User: The target is a DUF2442 domain-containing protein from Methylobacter sp.: MVVSSEDSSLELWFNTEDHRLFDARPYLNRGVFTRLQDVSLFKQAFVALDTVFWPGDLDIAPETLYDCSVLLTD
The starting design is an 89-residue minibinder: SNNTLAFAIKLDKNSKRWKRYEKIKKVIEKAEEKGGEALADLFGYFIFSEDPQKLIDAMIELAEKDPDFSFLYEKAEKIRKILEEFEKQ

Computed backbone of the complex, before any changes:
């Protein structure tokens, strides 16, 4: 069995009633966020201060999460 | 393959925070047109919730060290004015 860990996505429910998908892959080559290429670290995401954080004081601005995500349809 | 994580996020597109974000984003986008990939790490401060003042300081430091990036003096000043505008409220 071959396992691929190519999915680095966050499913987001905004209080604006938007249901969106944020694909993190384009940002994994940027500075301190190259560490998130490690899927085990990516999976440790949690919510703090109304946005998404990772261990090591890494976070993404909530405006970026909204602006760079795509709307999901039911 | 279902490594997608789910979160609830609060955001107000009419807030001062959103309006400030949009104005700073425009300045960064115009700077990226001139600097390309070389500026990617520098602009991570905006994308990843870093302090915008640290972005200003880093832009000025780069402009002081490398004449090819002297245009960043103007861009840093635009961001500083944006921060001042929204801090008066």
């Amino acid at each position: 069995m071959v396992v691929s860990s190519e999915d680095s996505s966050l499913e987001l429910w905004f209080n604006t009633e938007d249901h969106r998908l944020f694909d993190a892959r384009p940002y994994l080559n940027r500075g301190v966020f190259t560490r998130l290429q490690d899927v085990s670290l990516f999976k440790q995401a949690f919510v703090a201060l109304d946005t998404v954080f990772w261990p090591g004081d890494l976070d993404i601005a909530p405006e970026t999460l909204y602006d760079c995500s795509v709307l999901l349809t039911d | 393959s279902n490594n997608t994580l789910a979160f609830a996020i609060k955001l107000d597109k009419n807030s001062k925070r959103w309006k400030r974000y949009e104005k700073i984003k425009k300045v960064i986008e115009k700077a990226e047109e001139k600097g390309g990939e070389a500026l990617a790490d520098l602009f991570g401060y905006f994308i990843f919730s870093e302090d915008p003042q640290k972005l200003i300081d880093a832009m000025i430091e780069l402009a002081e060290k490398d004449p090819d990036f002297s245009f960043l003096y103007e861009k840093a000043e635009k961001i500083r004015k944006i921060l001042e505008e929204f801090e008066k409220q």
How does it sit?

Reply: All structures and binding changes here are computed predictions, not observations. The binder's first strand pairs with target E11, W13 and N15, setting F7 and I9 against hydrophobic side chains. Its first helix faces target E63, Y66 and D67, while its loop residue F48 meets target Y27, F33 and I60.

User: Would you keep a variant with binder mutations Y21→H, I47→P and E50→R, or drop it?

Reply: Keep it; predicted binding improves, making this the baseline. E50 has no steady contact, whereas R50 lies against target L49, F53, D59 and A61, hydrogen-bonding to L49 and D59. H21 and P47 preserve the hydrogen bonds to target D67 and T64. Removing a negative charge near D59 plausibly helps, though no mutation is isolated.

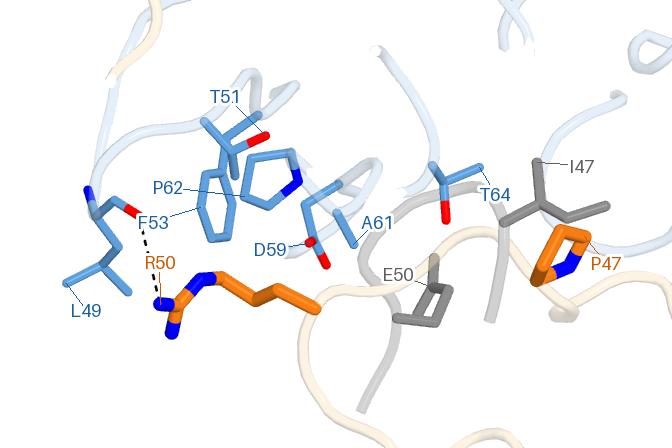
Binder E50→R and I47→P near target L49, D59 and T64, with old side chains gray, new ones orange and target residues blue. Only one of the repeated predictions is pictured each time, with dashes for its possible hydrogen bonds; a bond that most other predictions lack is treated as absent in the text.

User: With I28→L and P47→L, is binding tightened or loosened?

Reply: Loosened, by the prediction. Position 28 stays off the interface. L47 touches target Y27 and T64 but loses the backbone hydrogen bond to T64, and binder F48 loses its own to target A61. Proline's rigidity may help shape this loop.

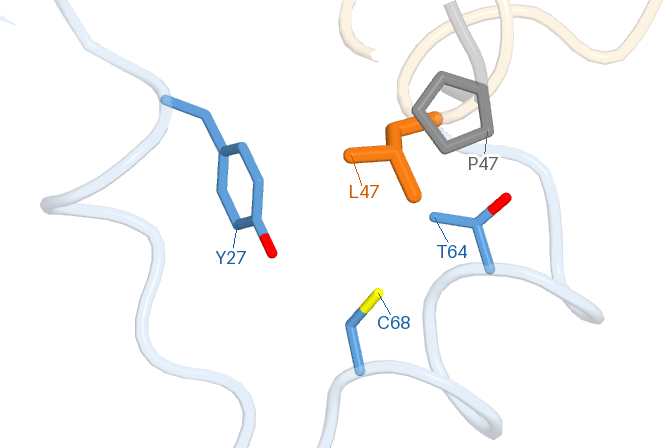
Binder P47→L near target Y27, T64 and C68.

User: Good or bad for binding: N3→Q and F7→M?

Reply: Very bad, as modelled. The binder cannot be placed reliably, so its new contacts are unknown. N3 has no steady partner, but F7 nestles among target L10, A45, F46, V47 and V52, making the lost ring the likelier cause.

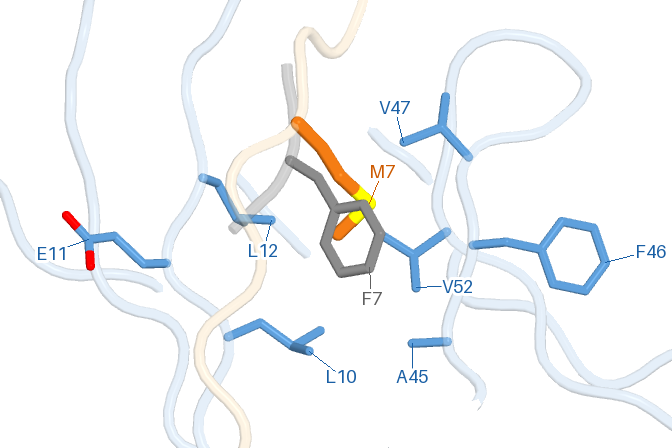
Binder F7→M with target L10, F46, V47 and V52.

User: Characterise the effect of L11→I and F43→V.

Reply: Favourable: predicted binding improves, and this becomes the baseline. I11 keeps target F14, P62 and Y66 and the backbone hydrogen bond to N15, trading E63 for T16. Its branched shape may suit that patch. V43 only grazes target R30, and the two contributions cannot be separated.

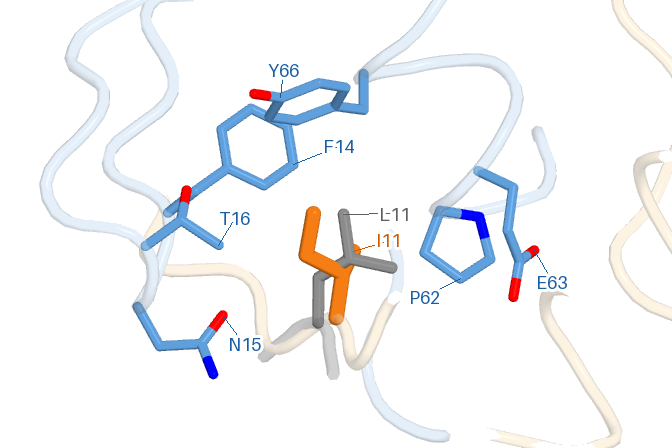
Binder L11→I among target F14, T16, P62 and Y66.

User: Suppose someone swapped in F7→V, D41→F and F48→W. Would that be an upgrade?

Reply: No, a large predicted downgrade. V7 picks up target L12 but loses L10, A45, F46 and the backbone pairing with E11; valine seems too short. W48 touches target V32 but gives up the backbone bond to A61, while F41 finds no steady partner.

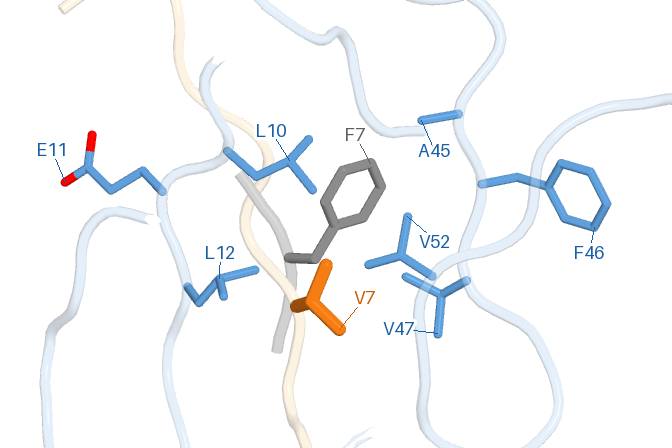
Binder F7→V with target L10, L12, V47 and V52.

User: Keep or drop F7→W with I11→A?

Reply: Drop it; predicted binding suffers badly. W7 leaves phenylalanine's pocket and bonds to the backbone of target M1 instead of E11 and W13, suggesting the larger ring doesn't fit. A11 also loses target T16 and P62.

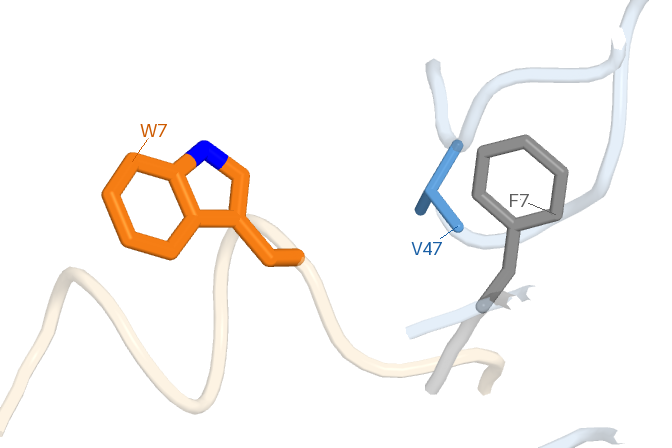
Binder F7→W near target V47, with the old binder overlaid on the new pose.

User: Do A6→Q and R50→W tighten or loosen binding?

Reply: They are predicted to loosen it. Q6 rests more fully on target E11, but W50 loses target F53, A61 and arginine's hydrogen bond to the L49 backbone. A rigid ring probably cannot replace that long, flexible hydrogen-bond donor.

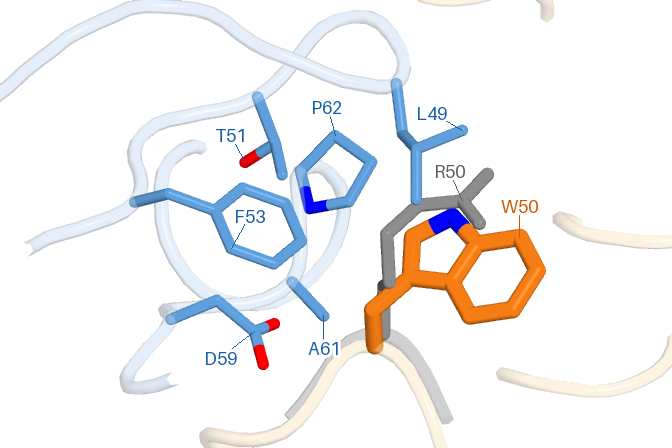
Binder R50→W near target L49, F53, D59 and A61.

User: Are L5→F, K10→S and S49→T good or bad?

Reply: Very bad, the prediction says. L5 sits against target L10, F42 and K43 and pairs with E11; F5 merely brushes E11. T49 loses serine's hydrogen bond to target D59, and binder K54 loses its salt bridge there. Position 10 stays peripheral. Extra bulk at 5 or 49 could be responsible.

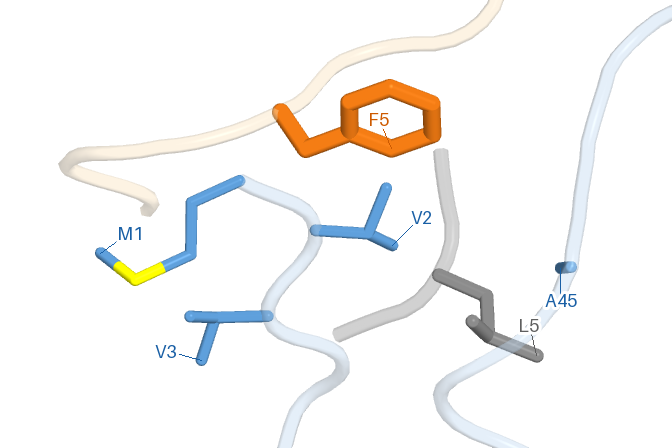
Binder L5→F near target M1, V2, V3 and A45, with the old binder overlaid on the new pose.

User: How would you characterise I11→A with R50→S?

Reply: Strongly unfavourable for predicted binding. A11 still touches target F14 but loses T16, P62 and Y66. S50 hydrogen-bonds to target D59 yet no longer reaches L49 or F53. Both shorter side chains probably leave useful surface uncovered.

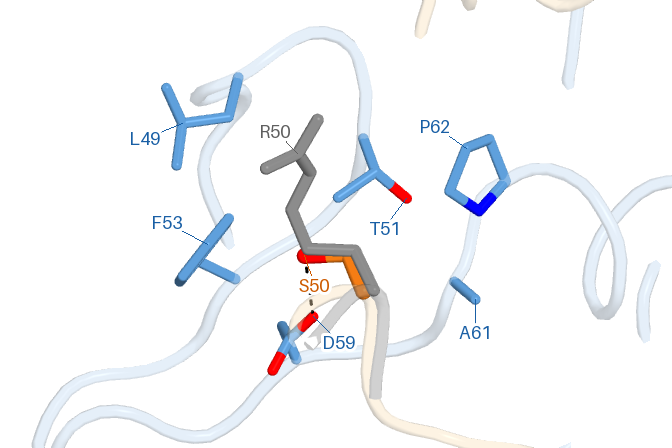
Binder R50→S near target L49, F53, D59 and A61.

User: Would E22→R, D41→Q and P47→M be an upgrade?

Reply: No, a predicted downgrade. R22 turns a repulsion with target D67 into a salt bridge, and Q41 bonds to the backbone of target N29 and G31. But M47 loses target F33 and I60, which P47 touches in this baseline, and the hydrogen bonds from binder H21 to D67 and F48 to A61 disappear. These losses apparently outweigh the gains.

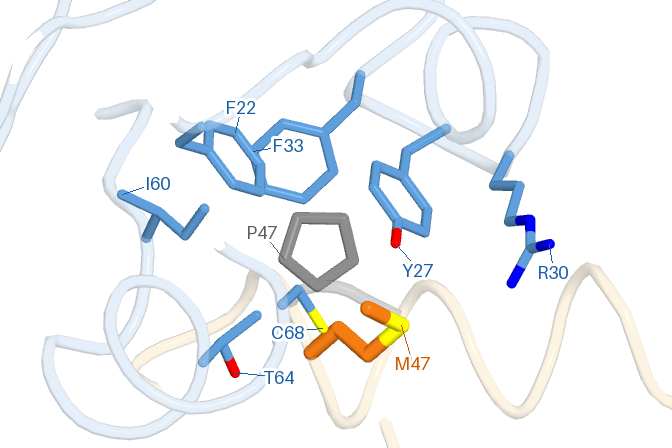
Binder P47→M near target Y27, F33, I60 and T64.

User: Would you keep F7→I, A8→L and K25→R?

Reply: Drop them; predicted binding falls sharply. The binder shifts, and I7 retains only target V47 from the pocket, its backbone bonding to M1 instead. L8 gains contact with target W13, but R25 loses the salt bridge to target D67. Hydrophobicity alone seems insufficient at position 7.

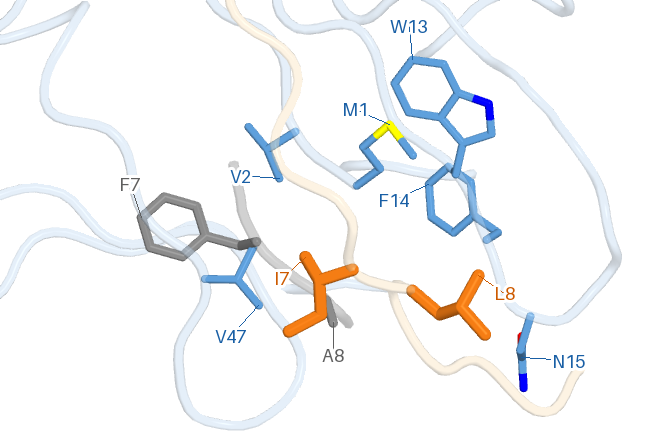
Binder F7→I and A8→L near target M1, W13 and V47, with the old binder overlaid on the new pose.

User: Tighter or looser with I11→T and G44→A?

Reply: Much looser, as computed. Like alanine, T11 keeps target F14 and N15 but loses T16 and P62; Y66 goes too. A small polar group probably suits this patch poorly. A44 only skims target R30 and F33, but may disturb its loop, where binder F48 loses the bond to A61.

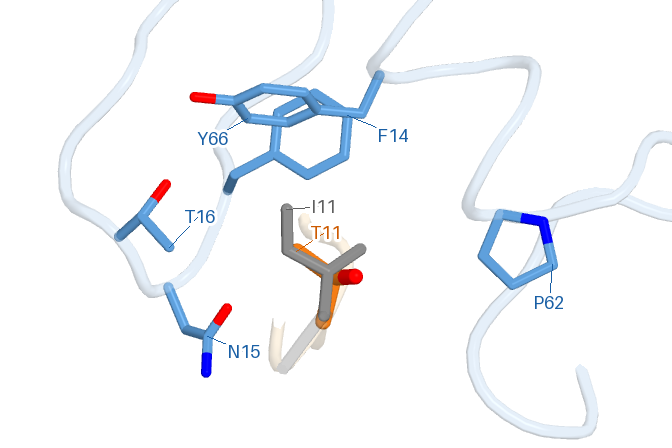
Binder I11→T near target F14, T16, P62 and Y66.

User: Good or bad: I9→E, K10→I and P47→R?

Reply: Very bad in the prediction, which yields no trustworthy placement. I9 lies against target F14, T51 and P62, and P47 against Y27, F33, I60 and T64. Putting charges into these largely hydrophobic sites is a plausible cause. K10 has only glancing contacts to lose.

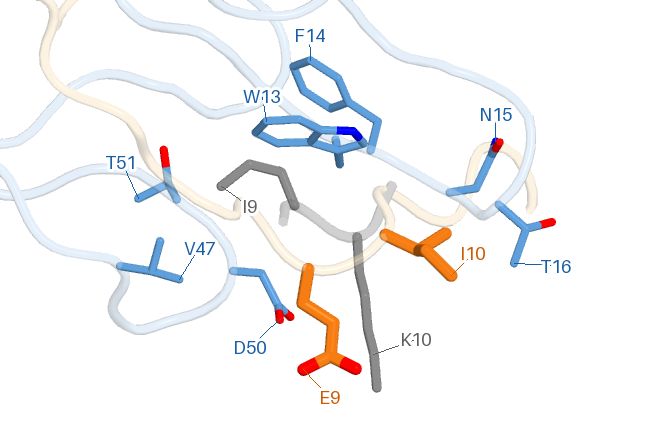
Binder I9→E and K10→I with target F14, N15, D50 and T51.

User: Characterise I9→M with R80→E.

Reply: Favourable: predicted binding improves, giving a new baseline. M9 keeps isoleucine's contacts and strand pairing while also reaching target L12 and V52. Position 80 is off the interface, so methionine's longer, flexible side chain is the likelier contributor.

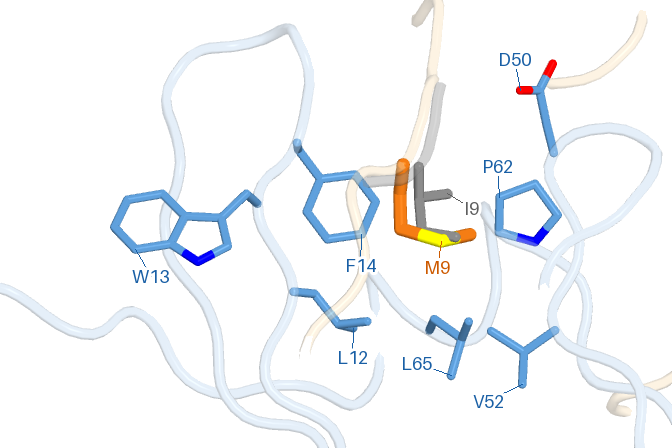
Binder I9→M among target L12, F14, V52 and P62.

User: Suppose D41→E and F69→Y go in. An upgrade?

Reply: No, more of a wash in predicted binding, so the baseline stands. E41 reaches target R30, and Y69 stays clear of the target. Binder Y45 loses its hydrogen bonds to target D59, which may offset any gain.

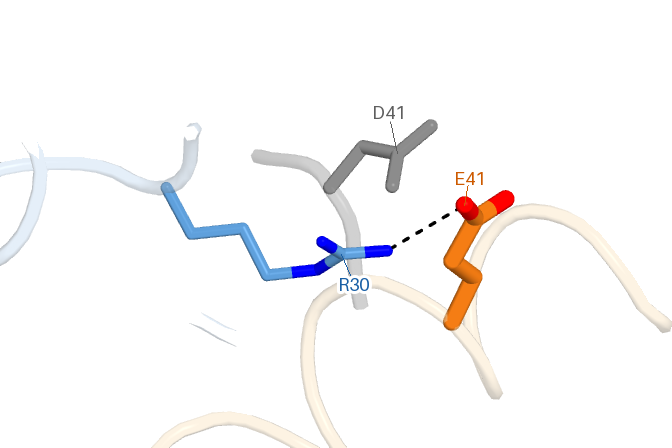
Binder D41→E beside target R30, with the old binder overlaid on the new pose.

User: Keep or drop M9→L, K10→L and E22→D?

Reply: Drop them; predicted binding suffers greatly. L9 trades target P62 for V47, L10 loses target D50, and D22 remains uncomfortably near the negative target D67. Farther away, binder Y45 loses target F33, D57 and L58. The modest local changes don't clearly explain so large a fall.

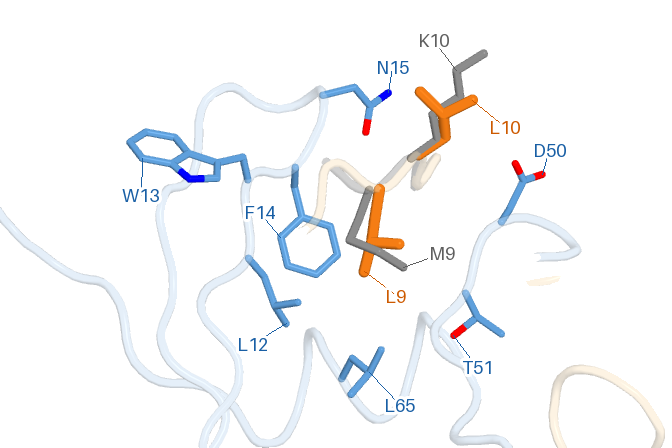
Binder M9→L and K10→L near target L12, F14, N15 and D50.

User: With D41→E, F46→K and F69→Y, is binding tightened or loosened?

Reply: Loosened, going by the prediction. The other two mutations are about neutral together, which points to F46→K. F46 has no steady target contact and K46 only brushes target Y27 and C68, but neighbouring binder Y45 loses target V32 and F33. Phenylalanine may support the loop's shape.

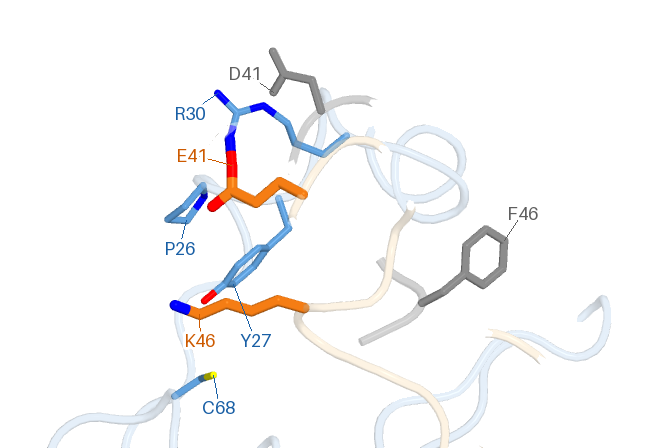
Binder D41→E and F46→K near target Y27, R30 and C68, with the old binder overlaid on the new pose.

User: Which design comes out best overall?

Reply: The one carrying I9→M, L11→I, Y21→H, F43→V, I47→P, E50→R and R80→E. It is predicted to bind far better than the start, with a confidently modelled interface.
Its sequence is: SNNTLAFAMKIDKNSKRWKRHEKIKKVIEKAEEKGGEALADLVGYFPFSRDPQKLIDAMIELAEKDPDFSFLYEKAEKIEKILEEFEKQ

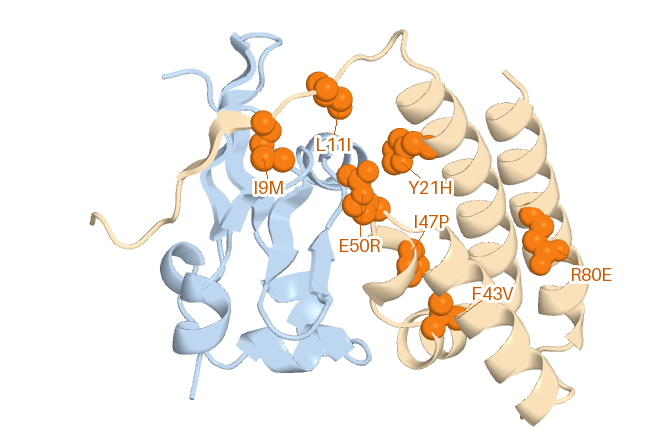
The final complex, with the target pale blue, the binder pale orange and side chains that differ from the start as orange spheres.

User: What does this target want from a binder?

Reply: The predictions favor a strand paired with target E11, W13 and N15, carrying well-fitted hydrophobic side chains: leucine at binder position 5, phenylalanine at 7, methionine at 9 and isoleucine at 11. Every design replacing F7 fares far worse.

They also favor a loop with Y45, P47 and F48 over the patch around target Y27, F33 and I60, apparently supported by F46. Polar and positive side chains suit the acidic surroundings: binder S49, R50 and K54 near target D59, and R17, H21 and K25 near target E63 and D67.

Most mutations come in groups, so individual assignments are inferences. Still, the predictions argue against shrinking position 11, replacing P47 or R50, putting charge into hydrophobic sites, and adding peripheral contacts at the expense of backbone hydrogen bonds.